Mutating a nanobody against a bacterial YdhR family protein

The target is a bacterial YdhR family protein with this sequence: MHILIAEFSYSLTEAQLLATAEQLAPNFSAIPGCYEKTWLIDAATSTAGGVYKFRDEASLRAYLASPLWKGVESTPQFTNLTTRVFGVMDAATRVTHGTPAEPATR

The starting nanobody, numbered sequentially along its chain, is: QVQLQESGGGLVQPGGSLRLSCAASGTLSSIIAMGWYRQAPGKERELVASILITGVASYAESVEGRFTISRDNVKNTLYLQMNSLKPEDTAMYYCRDFNTGSWGQGTQVTVSS

Modelled complex:
């Protein structure tokens, strides 16, 4: 179970960013091994991003090598892109009713 | 993978117009952004215009108001309408898919008096 946190600045209006996100959402729903993406916006600072939940680190790494991710990296209207990768503290997360990590495969 | 083929370049007089086309072998509806670059002799490639999947466009300052980028996701084609052409627009023009980083082979635009 791994989480990708991405954020970037955008040079669009808020309405244009929201419309772009809505049109792209089906492409992101098809990411292999990604079972949830929360789309983020802070309009006050023109910052957008995503919290992606992957079943394993291998699926997360495959996404970062994919054309879809390269599109995010290379789109001129998206700048200052940063990423962080985290594992999940399963026991603590379960107490707060978060999504459990996927069971480890041997 | 998207293969790109530019066309529509040529020789024109200053003040003339050209329309460049970029045919894609793949589906454009999954490509976040596409763009046109140009490269004059001895210069680096520079971004001229870009367009998002939604049709929202952005332009280099040197071409704003004269050039119009558009994309037809049904025909899998990217366009650049170039009006009021100047000698400084002379360059090889390249289409780019930002998702794969693919380039076309280029089409020459020459503006001479």
């Amino acid at each position: 179970m791994h989480i990708l946190i991405a954020e970037f600045s955008y040079s669009l209006t808020e309405a244009q960013l929201l419309a772009t996100a809505e049109q792209l959402a089906p492409n992101f729903s098809a990411i292999p091994g990604c079972y949830e993406k929360t789309w983020l916006i802070d309009a006050a600072t023109s910052t957008a991003g995503g919290v992606y939940k992957f079943r394993d680190e291998a699926s997360l790494r495959a996404y970062l090598a994919s054309p879809l991710w390269k599109g995010v990296e290379s789109t001129p209207q998206f700048t200052n892109l940063t990423t962080r990768v985290f594992g999940v503290m399963d026991a603590a997360t379960r107490v707060t009713h978060g999504t459990p990590a996927e069971p480890a495969t041997r | 993978q998207v293969q790109l083929q530019e066309s529509g370049g040529g020789l024109v007089q200053p003040g003339g117009s050209l329309r460049l086309s970029c045919a894609a072998s793949g589906t454009l509806s999954s490509i976040i952004a596409m763009g046109w670059y140009r490269q004059a002799p001895g210069k680096e490639r520079e971004l001229v215009a870009s367009i998002l999947i939604t049709g929202v466009a952005s332009y280099a300052e040197s071409v704003e108001g004269r050039f119009t980028i558009s994309r037809d996701n049904v025909k899998n084609t990217l366009y650049l309408q170039m009006n009021s052409l100047k000698p400084e627009d002379t360059a090889m023009y390249y289409c780019r898919d930002f998702n794969t980083g693919s380039w076309g082979q280029g089409t020459q635009v020459t503006v001479s008096s």

Every complex described here is a computed model, and every binding outcome is a prediction rather than a measurement.

The first design is S29R+F98L. The nanobody's S29, in CDR1, only grazes target N27, while F98, in CDR3, rests against target S74 and P76. Predicted affinity is far lower than for the starting nanobody, and both mutations are dropped. No reliable complex emerges, so there are no new contacts to read. Either losing the aromatic ring or adding a long, charged arginine could be responsible.

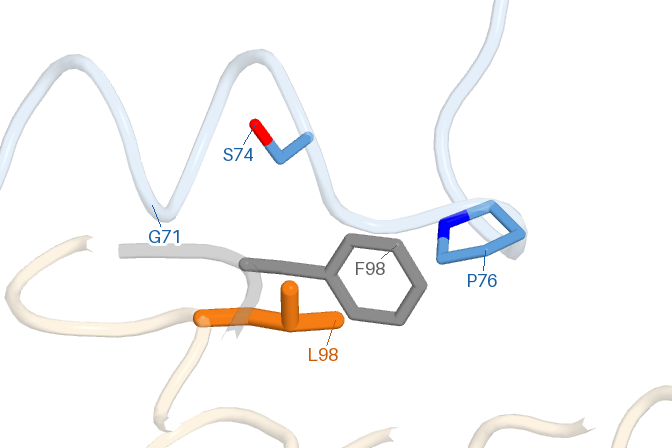
F98L beside target G71, S74 and P76, with the old side chain gray, the new one orange and target residues blue. Only one of the repeated predictions is pictured each time, with dashes for its possible hydrogen bonds; the text follows the consensus of the predictions, so the two can differ.

Next comes I53V+N99S. In CDR2, I53 lies against target Q23 and L24, with a backbone hydrogen bond to Q23; in CDR3, N99 touches target P67 and G71. Predicted affinity is essentially unchanged, so the starting sequence stays. V53 keeps the packing without the hydrogen bond, and S99 reaches only P67. Both positions seem to tolerate a little shortening.

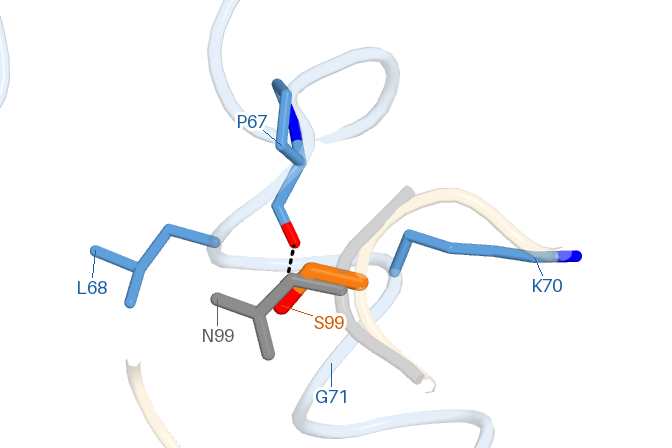
N99S with target P67, L68, K70 and G71.

V56S+N99W changes the CDR2 valine that touches target Q16 and the asparagine over target P67 and G71. This pair has much lower predicted affinity than the start and gives no dependable binding arrangement. Tryptophan may be too bulky against the target helix, or serine may give up useful packing at 56.

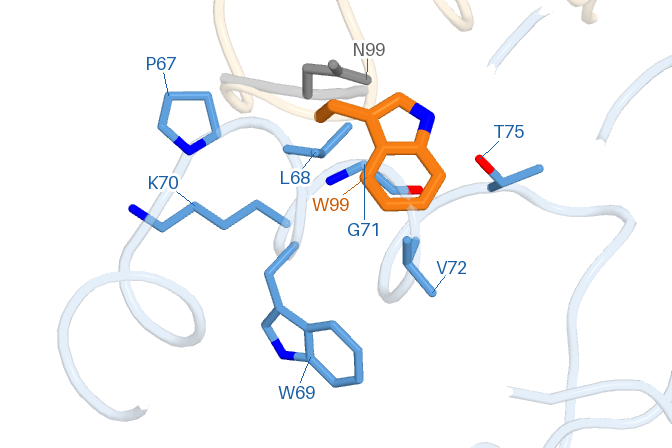
N99W laid onto the earlier design's pose, near target P67 through V72 and T75.

In S29T+L52T, the serine that brushes target N27 and the CDR2 leucine that contacts target L12 and Q77 both become threonine. Predicted affinity is lower, and the start remains the best design so far. T29 still hardly reaches N27, and T52 keeps Q77 but loses L12. New hydrogen bonds from binder T54 to target T20 and from binder V56 to target Q77 do not compensate, nor does V56 reaching L12. The loss of leucine's hydrophobic reach is the likelier cause.

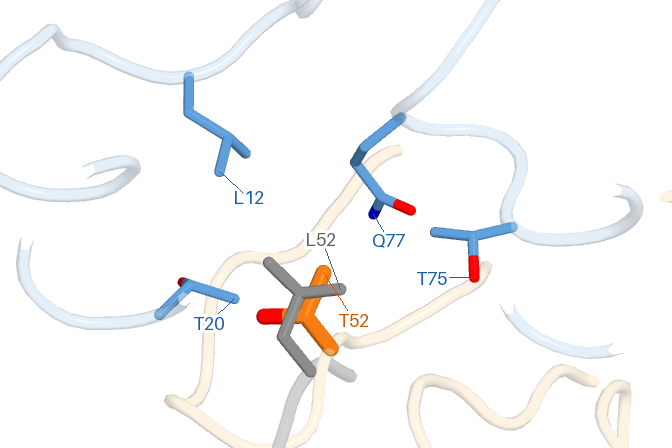
L52T among target L12, T20, T75 and Q77.

S30Y+F98L replaces another CDR1 serine at the fringe of target N27, along with the phenylalanine on target S74 and P76. The result is far lower predicted affinity, with no trustworthy pose, and neither mutation is kept. F98L is shared with the first design, which casts suspicion on the missing ring, although that mutation is never made alone.

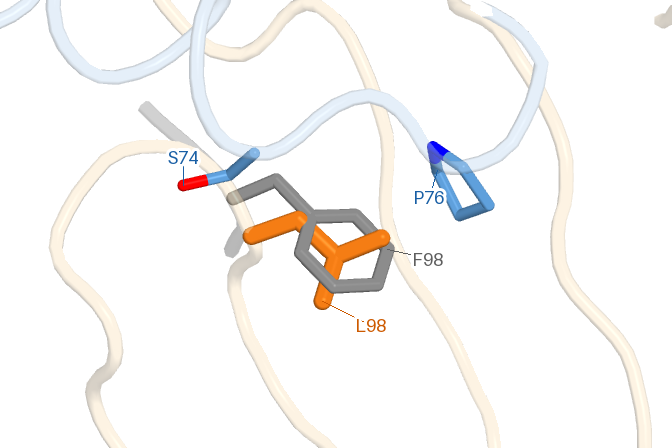
F98L next to target S74 and P76.

I32V+F98G shortens the CDR1 isoleucine nestled among target L24, G71, V72 and T75, and removes the side chain that covers target S74 and P76. Against the start, predicted affinity is much lower. The nanobody cannot be placed with confidence, plausibly because both mutations take away nonpolar surface from neighboring parts of the interface.

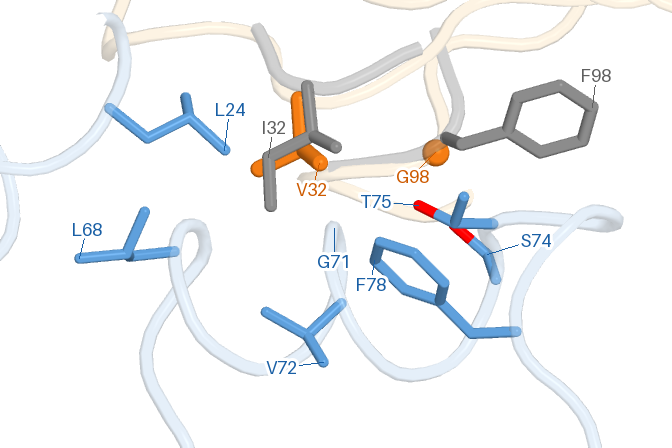
I32V+F98G with target L24, L68, G71, V72, S74, T75 and F78.

T54S is a single mutation in CDR2, where threonine sits against T20 and Q23 on a target helix. Predicted affinity is higher, making this the best design so far. S54 gives up the Q23 contact but stays against T20 and now hydrogen-bonds to it. Elsewhere, binder S29 gains a backbone hydrogen bond to target N27. Without the methyl group, the hydroxyl is probably freer to face its partner.

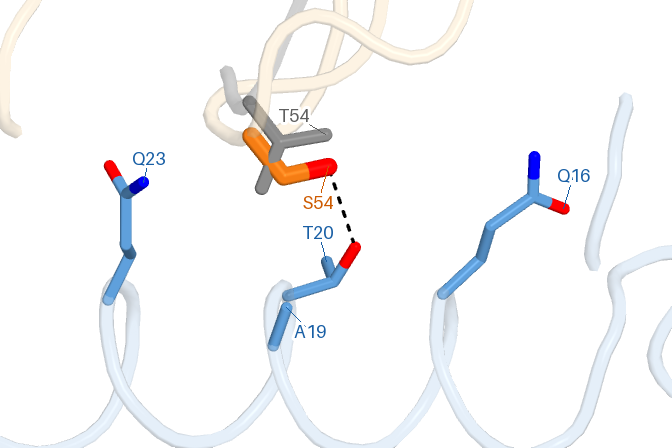
T54S beside target Q16, A19, T20 and Q23.

On top of T54S comes A33S+S58K. In CDR1, A33 contacts target T75; in CDR2, S58 scarcely reaches target Q77. The pair gives higher predicted affinity, and both mutations are carried forward. S33 keeps the T75 contact and adds a hydrogen bond to it, while K58 lies against Q77. Binder S50 also picks up target P76, and binder V56 gains contact with target L12 and a backbone hydrogen bond to Q77. A small hydroxyl and a longer side chain appear to improve the fit around this target loop, though their contributions cannot be separated.

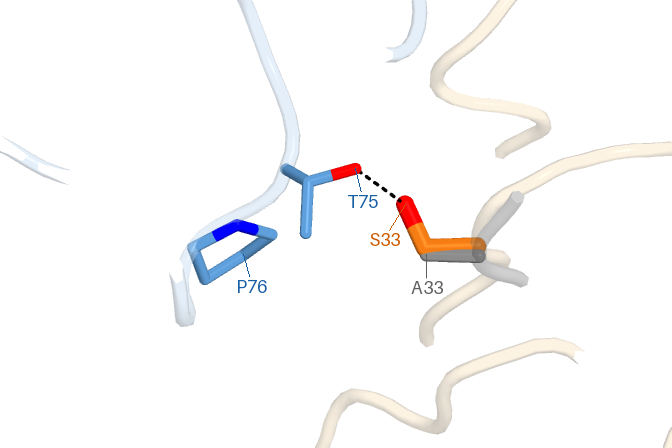
A33S with target T75 and P76.

L52Q puts an amide in place of the leucine, which in the best design so far leans on target Q77. Predicted affinity is far lower, no convincing complex forms, and leucine is retained. Here the mutation stands alone. Glutamine has ample length, so the position probably needs leucine's nonpolar character or shape, which also fits the earlier threonine result.

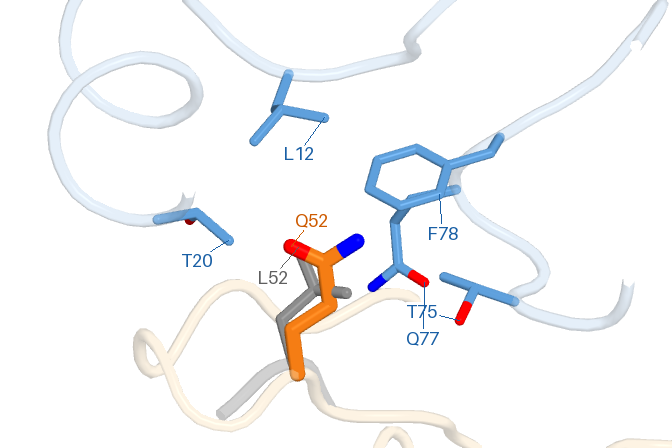
L52Q laid onto the earlier design's pose, amid target L12, T20, T75, Q77 and F78.

S33R+L52D alters that same leucine on target Q77, together with the serine hydrogen-bonded to target T75. This design comes out with much lower predicted affinity and is set aside. Its pose is too uncertain to interpret, but arginine could crowd a site that suits alanine and serine, and a carboxylate would be costly to bury where leucine sits.

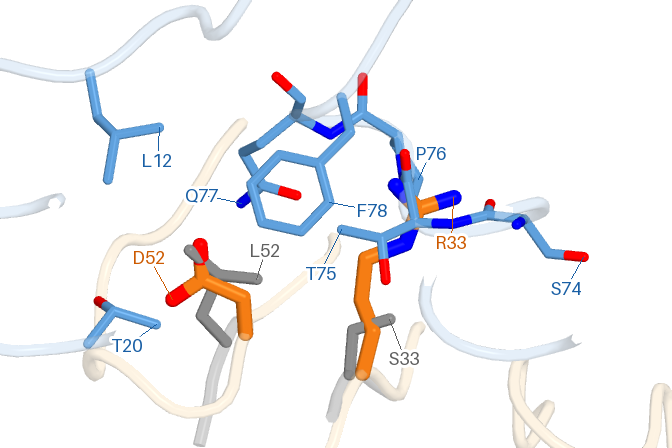
S33R+L52D laid onto the earlier design's pose, with target L12, T20 and S74 through F78.

With S30N+F98H, the residues replaced are the serine skimming target N27 and the phenylalanine against target S74 and P76. Predicted affinity is higher, and both mutations join the best design so far. N30 hydrogen-bonds to N27, and H98 preserves the contacts with S74 and P76. Binder S50 adds a backbone hydrogen bond to target Q77, and binder K58 now rests on P76 too. Asparagine's extra reach may help, and histidine offers a more polar ring that is still flat, but neither can be credited alone.

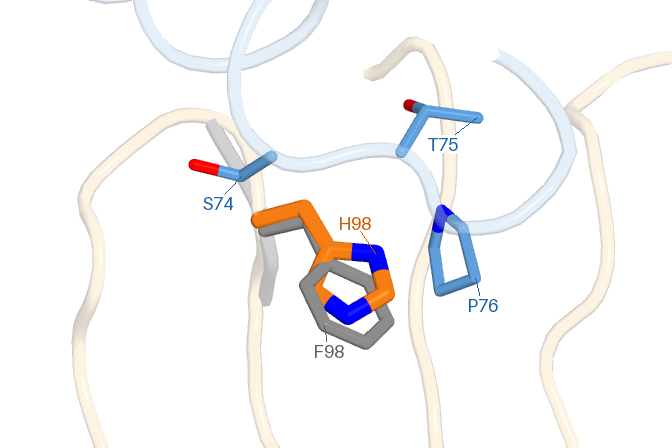
F98H against target S74, T75 and P76.

I31T+N99E follows. I31, in CDR1, has only a glancing contact with target L24, whereas N99 touches target P67 and G71 and by now hydrogen-bonds to the P67 backbone. Predicted affinity stays about level, and the mutations are not adopted. T31 makes no consistent contact, and E99 lies along target P67, L68 and G71 without the hydrogen bond. Binder N30 gains a backbone hydrogen bond to target N27, binder S29 and I53 lose theirs, and binder I32 loses touch with target L68. These shifts apparently cancel or matter little.

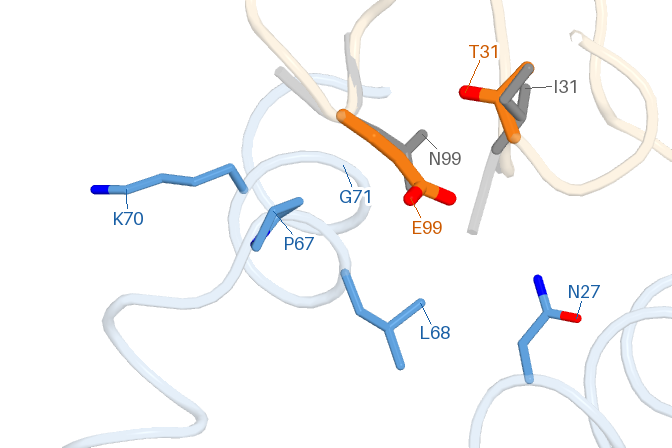
I31T+N99E with target N27, P67, L68, K70 and G71.

S50I changes a CDR2 serine that sits against target P76 and holds target Q77 through backbone and side-chain hydrogen bonds. On its own, this mutation makes predicted affinity far lower, so serine stays. There is no reliable pose to inspect, but isoleucine lacks the hydroxyl, and its branched bulk probably keeps the target loop from coming close.

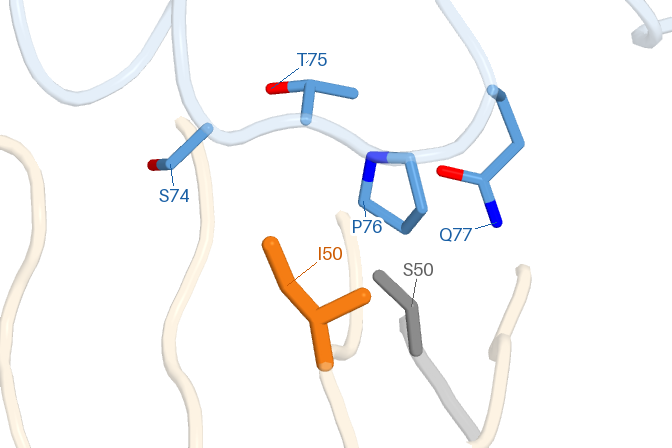
S50I beside target S74, T75, P76 and Q77.

N99E is then made alone, replacing the asparagine that contacts target P67 and G71 and bonds to the P67 backbone. There is no appreciable change in predicted affinity, and N99 is kept. Glutamate touches the same residues without that bond, and binder S29 loses its backbone bond to target N27. As the serine variant also suggests, position 99 does not seem to depend on an amide.

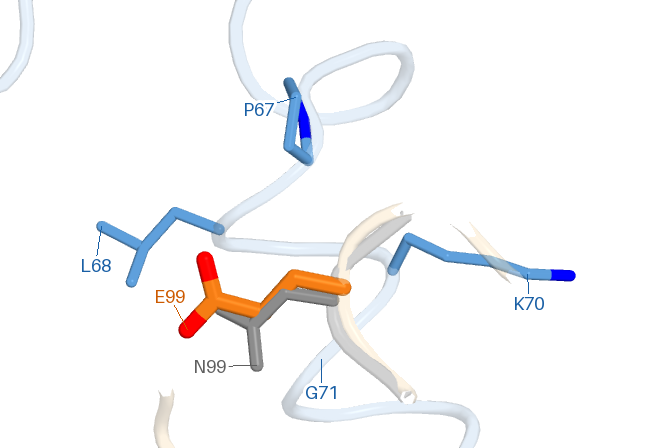
N99E near target P67, L68, K70 and G71.

I32V+H98M trims the isoleucine now set among target L24, L68, G71 and V72, and swaps the ring on target S74 and P76 for a flexible chain. Predicted affinity is much lower than for the best design so far, and the pair is discarded. V32 retains only L24 and G71. M98 keeps its neighbors and adds a backbone hydrogen bond to S74, yet binder S33 and S50 lose their hydrogen bonds to target T75 and Q77. Thinner packing at 32, the absent ring at 98, or both may unsettle the hold on the loop.

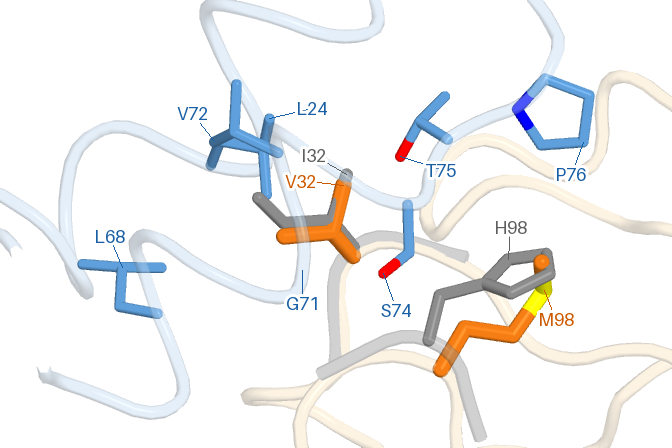
I32V+H98M with target L24, L68, G71, V72, S74, T75 and P76.

S54R+T100A replaces the serine hydrogen-bonded to target T20 and a CDR3 threonine that just brushes target K70. Predicted affinity is lower, so neither is taken up. R54 spreads across target A19, T20 and Q23 and hydrogen-bonds to Q23, but the T20 bond disappears, as do the backbone bonds of binder S29 and I53. A100 remains marginal. A small residue probably seats better against this helix, even though arginine touches more of it.

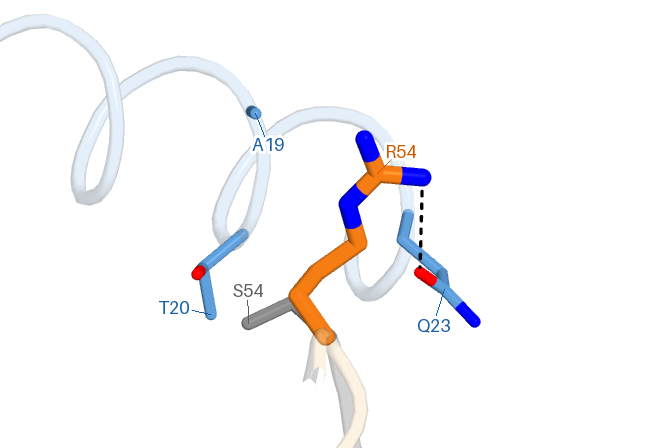
S54R alongside target A19, T20 and Q23.

The best design overall is S30N+A33S+T54S+S58K+F98H, with a confidently modelled interface and far higher predicted affinity than the start: QVQLQESGGGLVQPGGSLRLSCAASGTLSNIISMGWYRQAPGKERELVASILISGVAKYAESVEGRFTISRDNVKNTLYLQMNSLKPEDTAMYYCRDHNTGSWGQGTQVTVSS

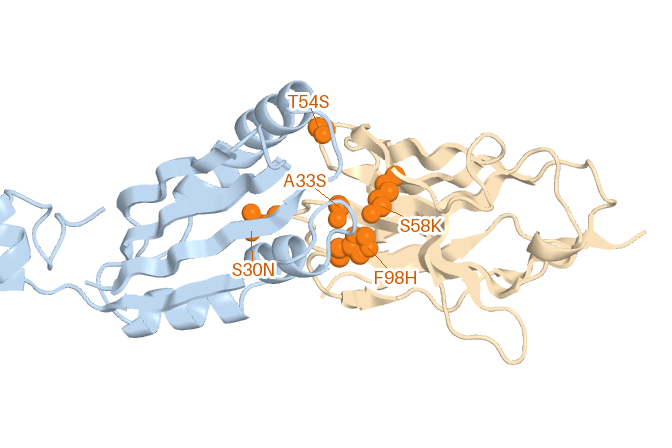
The whole final complex, with the target pale blue, the binder pale orange and side chains that differ from the start as orange spheres.

The predictions favor a binder that fits closely around the target's T75, P76 and Q77 loop. That means small hydroxyl side chains at binder positions 33 and 50, a hydrophobic leucine at 52 reaching target L12 and Q77, and probably a flat ring, histidine or phenylalanine, at 98. Binder L47, V56 and K58 complete the contacts with this loop. Against the target helices, the favored binder has serine at 54 for target T20, asparagine at 30 for target N27, and isoleucine at 32 in the nonpolar patch of target L24, L68 and V72. The evidence is cleanest at binder positions 50, 52 and 54, where single mutations shift predicted affinity; the preferences at 30, 32, 33, 58 and 98 rest on paired changes.

Binder positions 31, 53 and 99 accept modest substitutions with little predicted effect. The models argue against isoleucine at 50 and polar or charged residues at 52 and, less directly, against shortening 32, removing the ring at 98, or placing arginine at 33 or 54 or tryptophan at 99.